# Nanobody interface with endonuclease V

The site on viral endonuclease V considered here is a largely helical surface on which charged side chains lie among aliphatic and aromatic ones. A binder has to cover this mixed chemistry while paying for the water it strips from each polar group. Our starting binder is a 114-residue nanobody (VHH). All structures here are predicted, and every binding outcome is inferred from them rather than measured.

Target sequence: MTRVNTIDPTLLLDQHLTREYQEITRVSTLARPYTAKDRVPKAYTLGTGHVIFFYDKGEFLRKRCELLYAECIRRGFNVEYKEYRAHPNGMNKDWQPSMSDHLVNLQRLQEKLDMKPDWYRYLREDLNDPHHYENLPLLVRL

Starting nanobody: QVQLQESGGGLVQAGGSLRLSCAASGSISSISYAGWYRQAPGKQREFVAISKGGKTHSAGSVKGRFTISRDNAKNTVYLQMNSLEPEDTAVYYCNVNIRRRNYWGQGTQVTVSA

Here is the predicted structure of the unmutated complex.
């Protein structure tokens, strides 16, 4: 299932980073039959409605796709540049995740890490911190 | 200790040019990766341009207008910014890898007036 994370791509473990980059452009494809009058969920959630929440947030996704690409290249992954296709019908809002959105995202990322603690890497090296996402400082300057 | 010194920002009129510099000191090792990022108030940070392995790439919003380059003898990274628009107003950050460690600059303000 396609998941769009909220946290800075430089903080993602390698496998979460590369999977999100591979999948993020699917959201623009899935949004194509949507119109500006269709309901979009009001809150970032995991599970049902997660992808639909982003159907009116094409500008957020465009910027995030660029950040994901840059971080993949920084870590030495061999990925092709993908231009994020604008959503139709003016459904290209930006969005600023709240602290609660980040906490929901971090909790799920940590759950995935907990299920396979020895599988994850950072900068193509084995991870030394089994509580990586729980330990991240959330640097939001208002 | 590696330190980054960013310079070259400021106020410029639309259509103008600026050249940002990011000089690394405190290491004899060369820069292996360089990137420029920007963030406007209340907005998510954006990717601007990267250089690694002799290859460069600029974000779609600045393609053709901004060019990243490096001077390895000076351990300095540049961002040449042409045809500036008010939407380019942001704090610009350099980000470099040296010996597999990543460093961020303190940021330099670029303001483009109409």
């Amino acid at each position: 299932m396609t998941r769009v994370n909220t946290i800075d791509p430089t903080l993602l473990l390698d496998q979460h980073l590369t999977r999100e980059y591979q999948e993020i452009t699917r959201v623009s494809t899935l949004a194509r039959p949507y119109t500006a009058k269709d309901r979009v969920p009001k809150a970032y959630t995991l599970g049902t409605g997660h992808v639909i929440f982003f159907y009116d947030k094409g500008e957020f996704l465009r910027k995030r796709c660029e950040l994901l690409y840059a971080e993949c290249i920084r870590r030495g992954f061999n990925v092709e540049y993908k231009e994020y296709r604008a959503h139709p019908n003016g459904m290209n809002k930006d969005w600023q995740p709240s602290m609660s959105d980040h906490l929901v995202n971090l909790q799920r990322l940590q759950e995935k890490l907990d299920m396979k603690p020895d599988w994850y890497r950072y900068l193509r090296e084995d991870l030394n911190d089994p509580h990586h996402y729980e330990n991240l400082p959330l640097l939001v300057r208002l | 200790q590696v330190q980054l010194q960013e310079s070259g920002g400021g106020l410029v009129q639309a259509g103008g040019s600026l050249r940002l510099s990011c000089a690394a000191s405190g290491s004899i090792s060369s820069i292996s990766y360089a990137g420029w990022y920007r963030q406007a108030p209340g907005k998510q940070r954006e990717f601007v341009a990267i250089s690694k392995g002799g290859k460069t790439h600029s974000a779609g919003s600045v393609k053709g207008r901004f060019t990243i380059s490096r001077d390895n003898a000076k351990n300095t990274v540049y961002l040449q910014m042409n045809s500036l628009e008010p939407e380019d107003t942001a704090v610009y950050y350099c980000n470099v890898n040296i010996r597999r460690r990543n460093y961020w600059g303190q940021g330099t303000q670029v303001t483009v007036s109409a």

Numbering is sequential along each chain and follows no antibody scheme. In each step, a script applies one or more substitutions to the reference, meaning the best design so far.

## CDR3 and the charged side chains

Step 1 is Arg100Tyr, in CDR3, and the predicted change in binding is a decrease. In the starting design, binder Arg100 forms a salt bridge with Glu125, in a loop of the target. With tyrosine, the complex cannot be modelled reliably, so there are no new contacts to compare. A neutral ring cannot supply the charge that pairs with glutamate, which is a plausible cause. The starting design remains the reference.

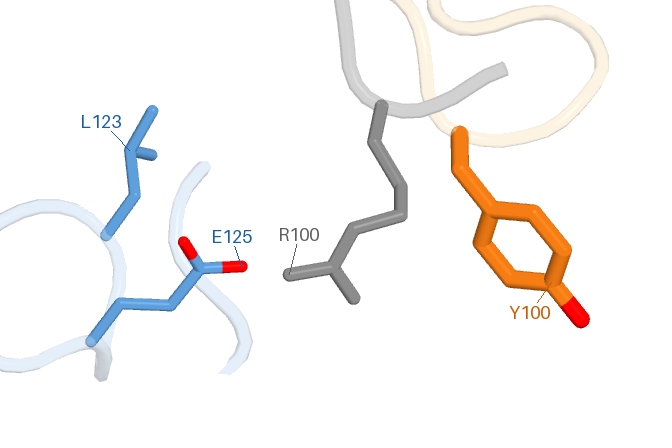
Arg100Tyr beside target Leu123 and Glu125, with the old side chain in gray, the new one in orange and target residues in blue. These views use one predicted model apiece and draw its polar contacts as dashes; the description keeps to bonds found in a majority of the models.

Step 2 is Asn97Asp, also in CDR3, which on this prediction would make binding much stronger. Binder Asn97 hydrogen bonds to Arg74, on a target helix. Aspartate has almost the same shape but carries a negative charge, and it both packs against Arg74 and forms a salt bridge with it. Binder Lys52 also comes to rest against that arginine. The gain probably reflects an ion pair added without extra bulk. This variant becomes the reference.

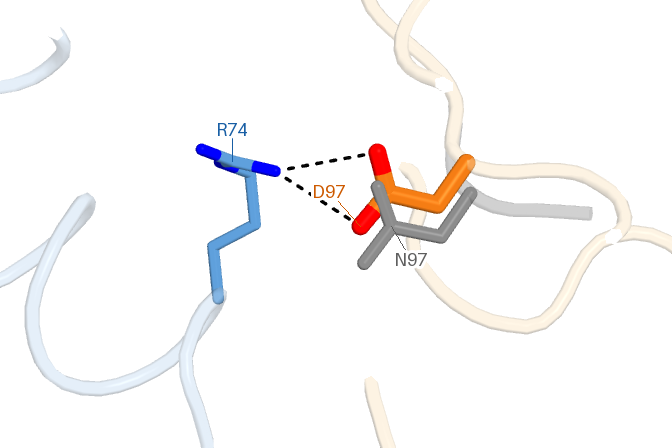
Asn97Asp beside target Arg74.

## Around target Ile73 and Arg74

In step 3 the change is Lys52Leu, in CDR2, and the modelled effect is a far looser hold on the target. In the reference, Lys52 lies against target Ile73 and Arg74 and hydrogen bonds to the Arg74 backbone. Leucine keeps only the Ile73 contact, and the backbone hydrogen bond from binder Gly60 to target Glu66 also disappears. Lysine offers a long nonpolar stem with a hydrogen bond donor at its tip, and leucine seems to replace only part of the stem. Lys52 stays.

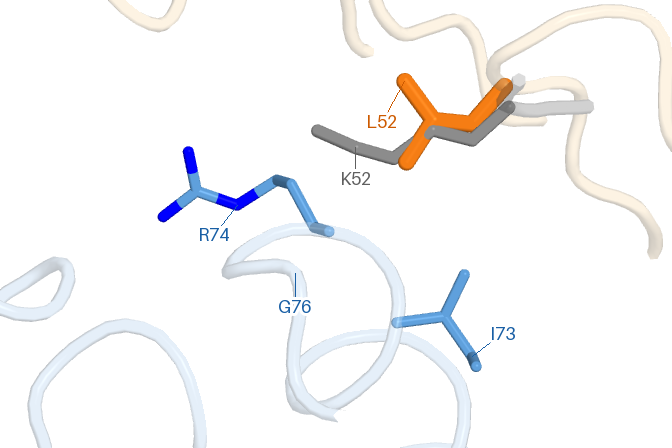
Lys52Leu with target Ile73, Arg74 and Gly76.

Assuming the binder acquires Asp97Thr, as it does in step 4, the complex is expected to be much less stable. Aspartate's packing and salt bridge with target Arg74 give way to a glancing contact from threonine, and binder Lys52 no longer packs against the arginine either. In these surroundings, the neutral, branched side chain apparently fails to engage Arg74. The reference keeps Asp97.

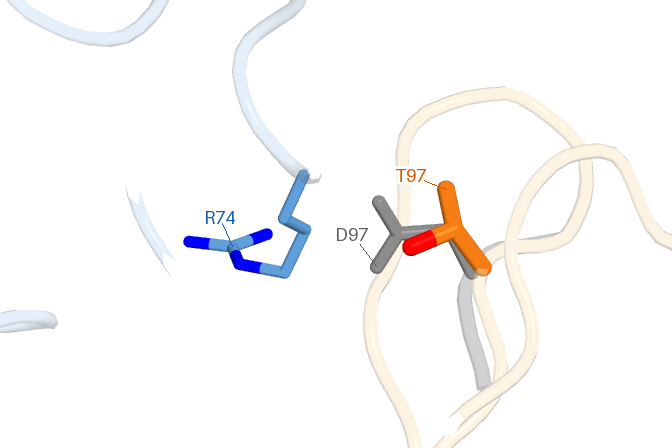
Asp97Thr beside target Arg74.

For step 5, consider Lys52Tyr. Relative to the reference, predicted affinity is sharply lowered. Like leucine, tyrosine still meets target Ile73 but loses both the packing against Arg74 and the hydrogen bond to its backbone. A new backbone hydrogen bond between binder Gln44, in the framework, and target Gln96 does not compensate. Two quite different replacements now lose the same contacts, suggesting that covering Ile73 is only part of the lysine's job. The substitution is dropped.

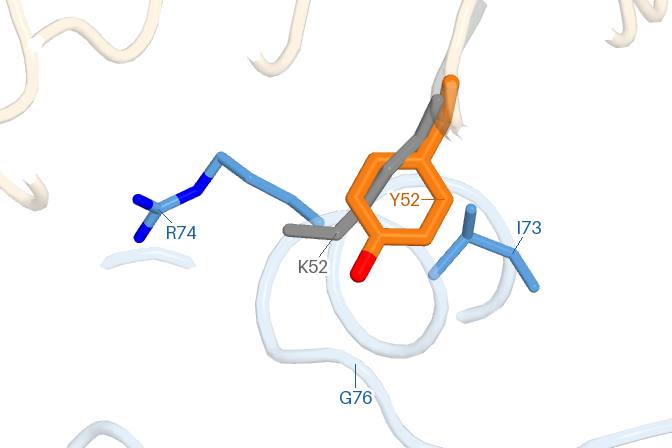
Lys52Tyr with target Ile73, Arg74 and Gly76.

## CDR2 and the surface around target Tyr69

Step 6 combines Lys52Trp/His57Trp/Asn95Gln, and the computed change in binding is a large decrease. Beforehand, binder Lys52 engages target Ile73 and Arg74, His57 in CDR2 lies against target Tyr69 and Tyr81, and Asn95 in CDR3 only grazes Arg74. The variant has no dependable placement on the target. Losing Lys52 is a reasonable suspect given steps 3 and 5, and two tryptophans add considerable bulk, but the three effects cannot be separated. None of the substitutions is kept.

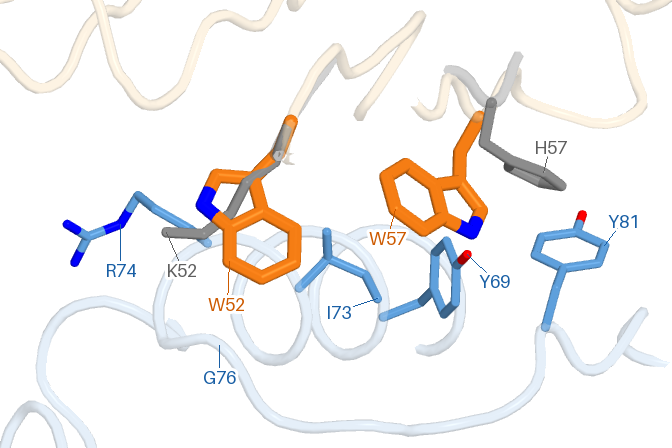
Lys52Trp and His57Trp, laid onto the earlier design's pose, with target Tyr69, Ile73, Arg74, Gly76 and Tyr81.

Step 7 is His57Glu, which the prediction says would make binding stronger. Glutamate packs against target Tyr69 and Tyr81, as histidine does, while the salt bridge between binder Glu46 and target Arg62 is lost. These contacts do not explain the improvement, though they show that position 57 can meet the two tyrosines without a ring. The new reference carries Glu57 and Asp97.

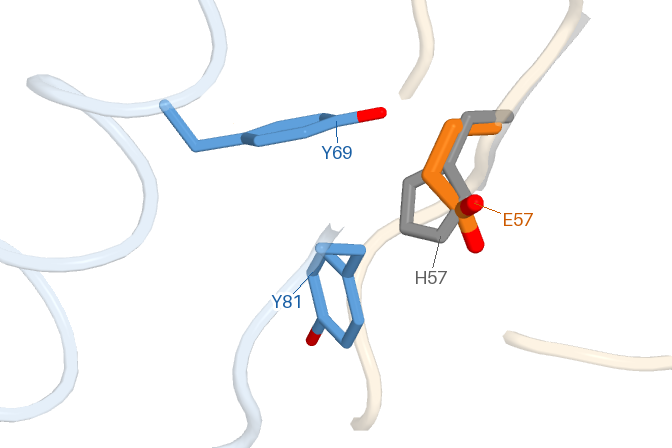
His57Glu with target Tyr69 and Tyr81.

In step 8 the change is Ile50Phe/Glu57Phe/Asp97Thr, and the modelled hold on the target is tighter. In CDR2, Phe50 covers the same target residues as isoleucine (Tyr69, Ala70 and Ile73), and Phe57 takes over the contacts with Tyr69 and Tyr81. Thr97 replaces the salt bridge and packing at target Arg74 with a hydrogen bond. Elsewhere, binder Gln44 gains a backbone hydrogen bond to target Gln96, and binder Lys52 gains a hydrogen bond to the Ile73 backbone. Binder Tyr37, Gln44 and Lys52 stop packing against target Ala70, Lys63 and Arg74, respectively.

Phenyl rings plausibly suit this aromatic and aliphatic patch, but the step cannot credit any one substitution. Threonine hardly reaches Arg74 in step 4 and hydrogen bonds to it here, so its value appears to depend on the rest of the binder. All three substitutions pass into the reference.

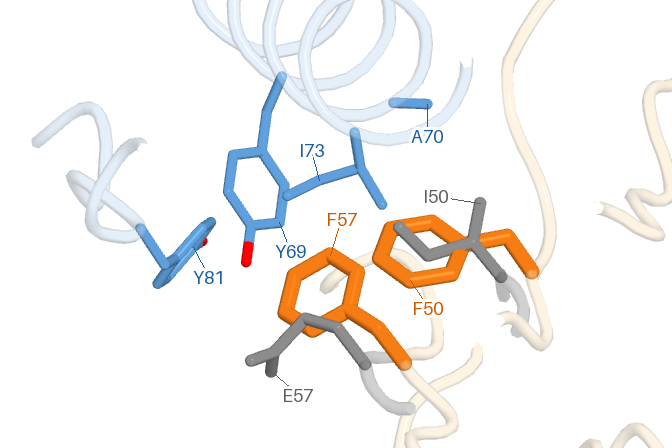
Ile50Phe and Glu57Phe with target Tyr69, Ala70, Ile73 and Tyr81.

## Packing along the target helix

If the binder acquires Tyr33Leu in CDR1, as in step 9, the complex is predicted to be much less stable. Tyr33 packs against target Arg74, whereas the leucine variant yields no trustworthy bound arrangement. An aromatic ring offers arginine a flat, electron-rich face that a branched aliphatic side chain lacks, which may be why hydrophobicity alone is not enough here. Tyr33 is retained.

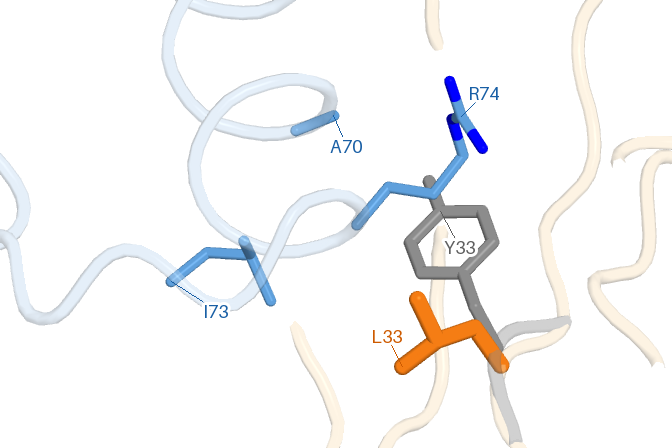
Tyr33Leu, laid onto the earlier design's pose, with target Ala70, Ile73 and Arg74.

Step 10 takes up Phe57Trp. Compared with the reference, the computed affinity is lowered. Tryptophan still lies against target Tyr69 and Tyr81, and binder Gln44 even gains a contact with target Leu67. The contacts give no clear reason for the decline, although the larger ring may fit less comfortably. Phe57 stays.

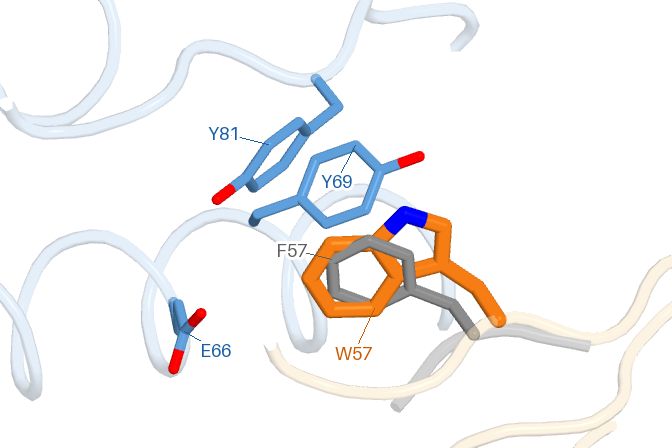
Phe57Trp with target Glu66, Tyr69 and Tyr81.

For Tyr33Thr/Thr97Leu/Asn102Phe, step 11, the predicted change in binding is a steep decrease. All three binder positions meet target Arg74 in the reference: Tyr33 and the CDR3 residue Asn102 pack against it, and Thr97 hydrogen bonds to it. The variant cannot be placed with confidence. Removing the ring at 33 while making the other two partners nonpolar probably leaves a poor environment for a charged group, though no single substitution can be blamed. The reference is unchanged.

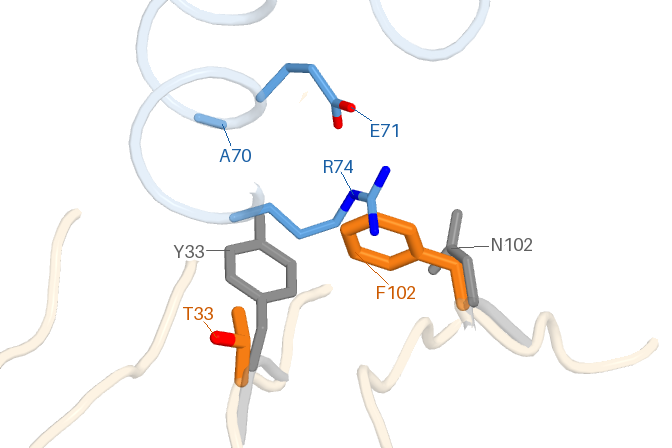
Asn102Phe and Tyr33Thr, laid onto the earlier design's pose, with target Ala70, Glu71 and Arg74.

Step 12 is Phe50Ile, a return to the starting residue, and on this prediction it would make binding much weaker. Phe50 spans target Tyr69, Ala70 and Ile73, and without it the binding geometry becomes uncertain. This isolates one part of step 8 and shows that Phe50 matters alongside Phe57 and Thr97. Isoleucine reaches the same patch in earlier designs, so the broader ring may be especially valuable once the Asp97 salt bridge is gone. Phe50 is kept.

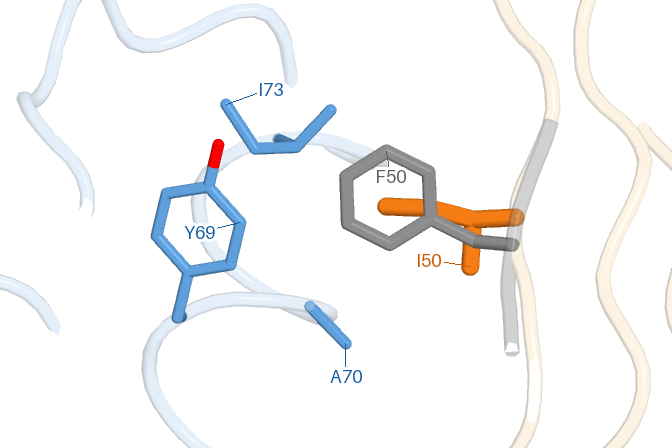
Phe50Ile with target Tyr69, Ala70 and Ile73.

## Contacts across the CDR loops

In step 13 the change is Tyr33His/Ala59Leu/Arg100Pro, and the expected result is a far looser hold. In the reference, binder Tyr33 rests on target Arg74, and Ala59 in CDR2 just brushes target Glu66. Binder Arg100 pairs with target Glu125 and hydrogen bonds to the Leu123 backbone. No reliable model of the variant complex emerges. Proline can make neither of the arginine's side-chain interactions and also restricts the loop. Positions 33 and 100 are both sensitive in single substitutions, but their shares here are unknown. All three substitutions are discarded.

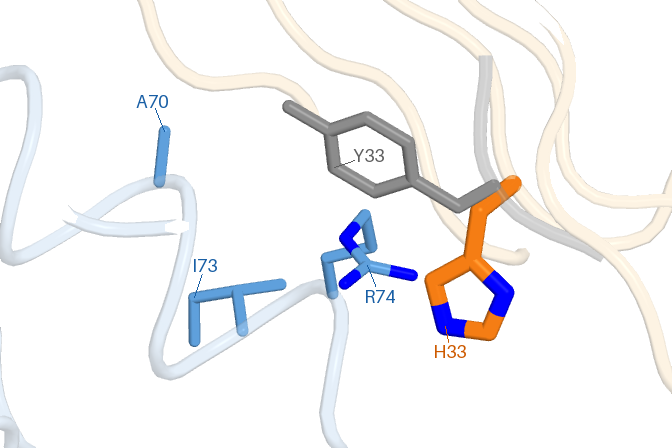
Tyr33His, laid onto the earlier design's pose, with target Ala70, Ile73 and Arg74.

Assuming the binder takes on Asn102Ser, in step 14, the modelled complex is about as stable as before. Asparagine packs against target Arg74, while the shorter serine scarcely reaches it. That contact therefore seems to contribute little, even though it involves the same arginine that Tyr33 meets. The reference keeps Asn102.

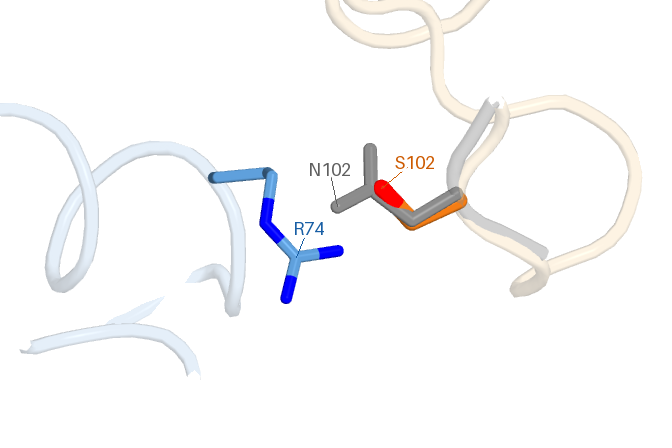
Asn102Ser beside target Arg74.

For step 15, consider Phe57Pro. Against the reference, predicted affinity is greatly lowered. Phe57 lies against target Tyr69 and Tyr81, and the proline variant has no convincing bound position. Proline has less reach than the other residues tried here, lacks a backbone NH and constrains the chain, so it may both uncover the tyrosines and distort CDR2. The substitution is not adopted.

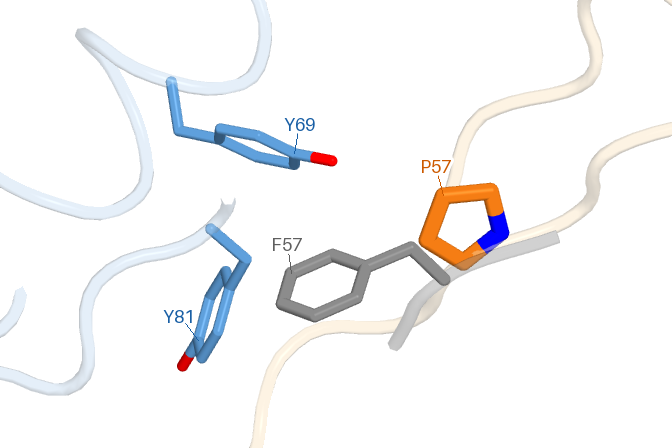
Phe57Pro with target Tyr69 and Tyr81.

## The whole interface

The best design overall is the one from step 8, which is predicted to bind far better than the start and has a confidently modelled interface. It differs from the starting nanobody by Ile50Phe/His57Phe/Asn97Thr.

Final nanobody: QVQLQESGGGLVQAGGSLRLSCAASGSISSISYAGWYRQAPGKQREFVAFSKGGKTFSAGSVKGRFTISRDNAKNTVYLQMNSLEPEDTAVYYCNVTIRRRNYWGQGTQVTVSA

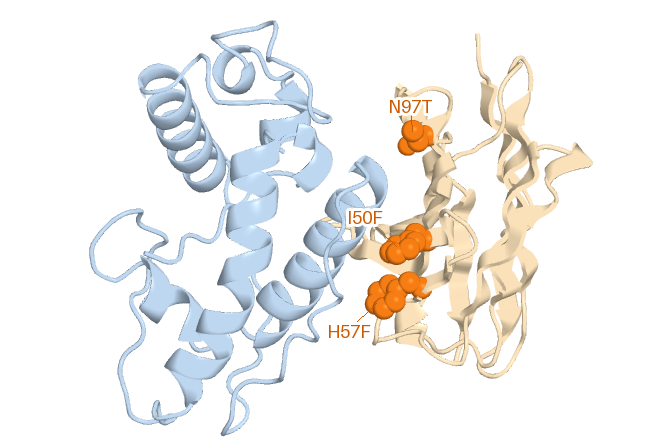
The final complex, with the target in pale blue, the binder in pale orange and the side chains that differ from the start as orange spheres.

The predictions favor a binder that surrounds target Arg74 with tyrosine at 33 for packing, lysine at 52 to reach the backbone of Ile73 and Arg74, and a polar partner at 97. Aspartate is strongly favored at 97 when compared singly, while threonine fares well only in the company of Phe50 and Phe57.

On the neighbouring patch, they favor phenylalanine at 50 over target Tyr69, Ala70 and Ile73, and a medium-sized side chain at 57, such as glutamate or phenylalanine, against Tyr69 and Tyr81. Arginine at 100 supplies the positive charge for target Glu125. Framework residues, including Tyr37, Gln44 and Phe47, extend the interface but are untested, and position 102 tolerates serine.

The predictions disfavor leucine at 33, leucine or tyrosine at 52, tryptophan or proline at 57, loss of the arginine at 100, and a return to isoleucine at 50 once Phe57 and Thr97 are in place.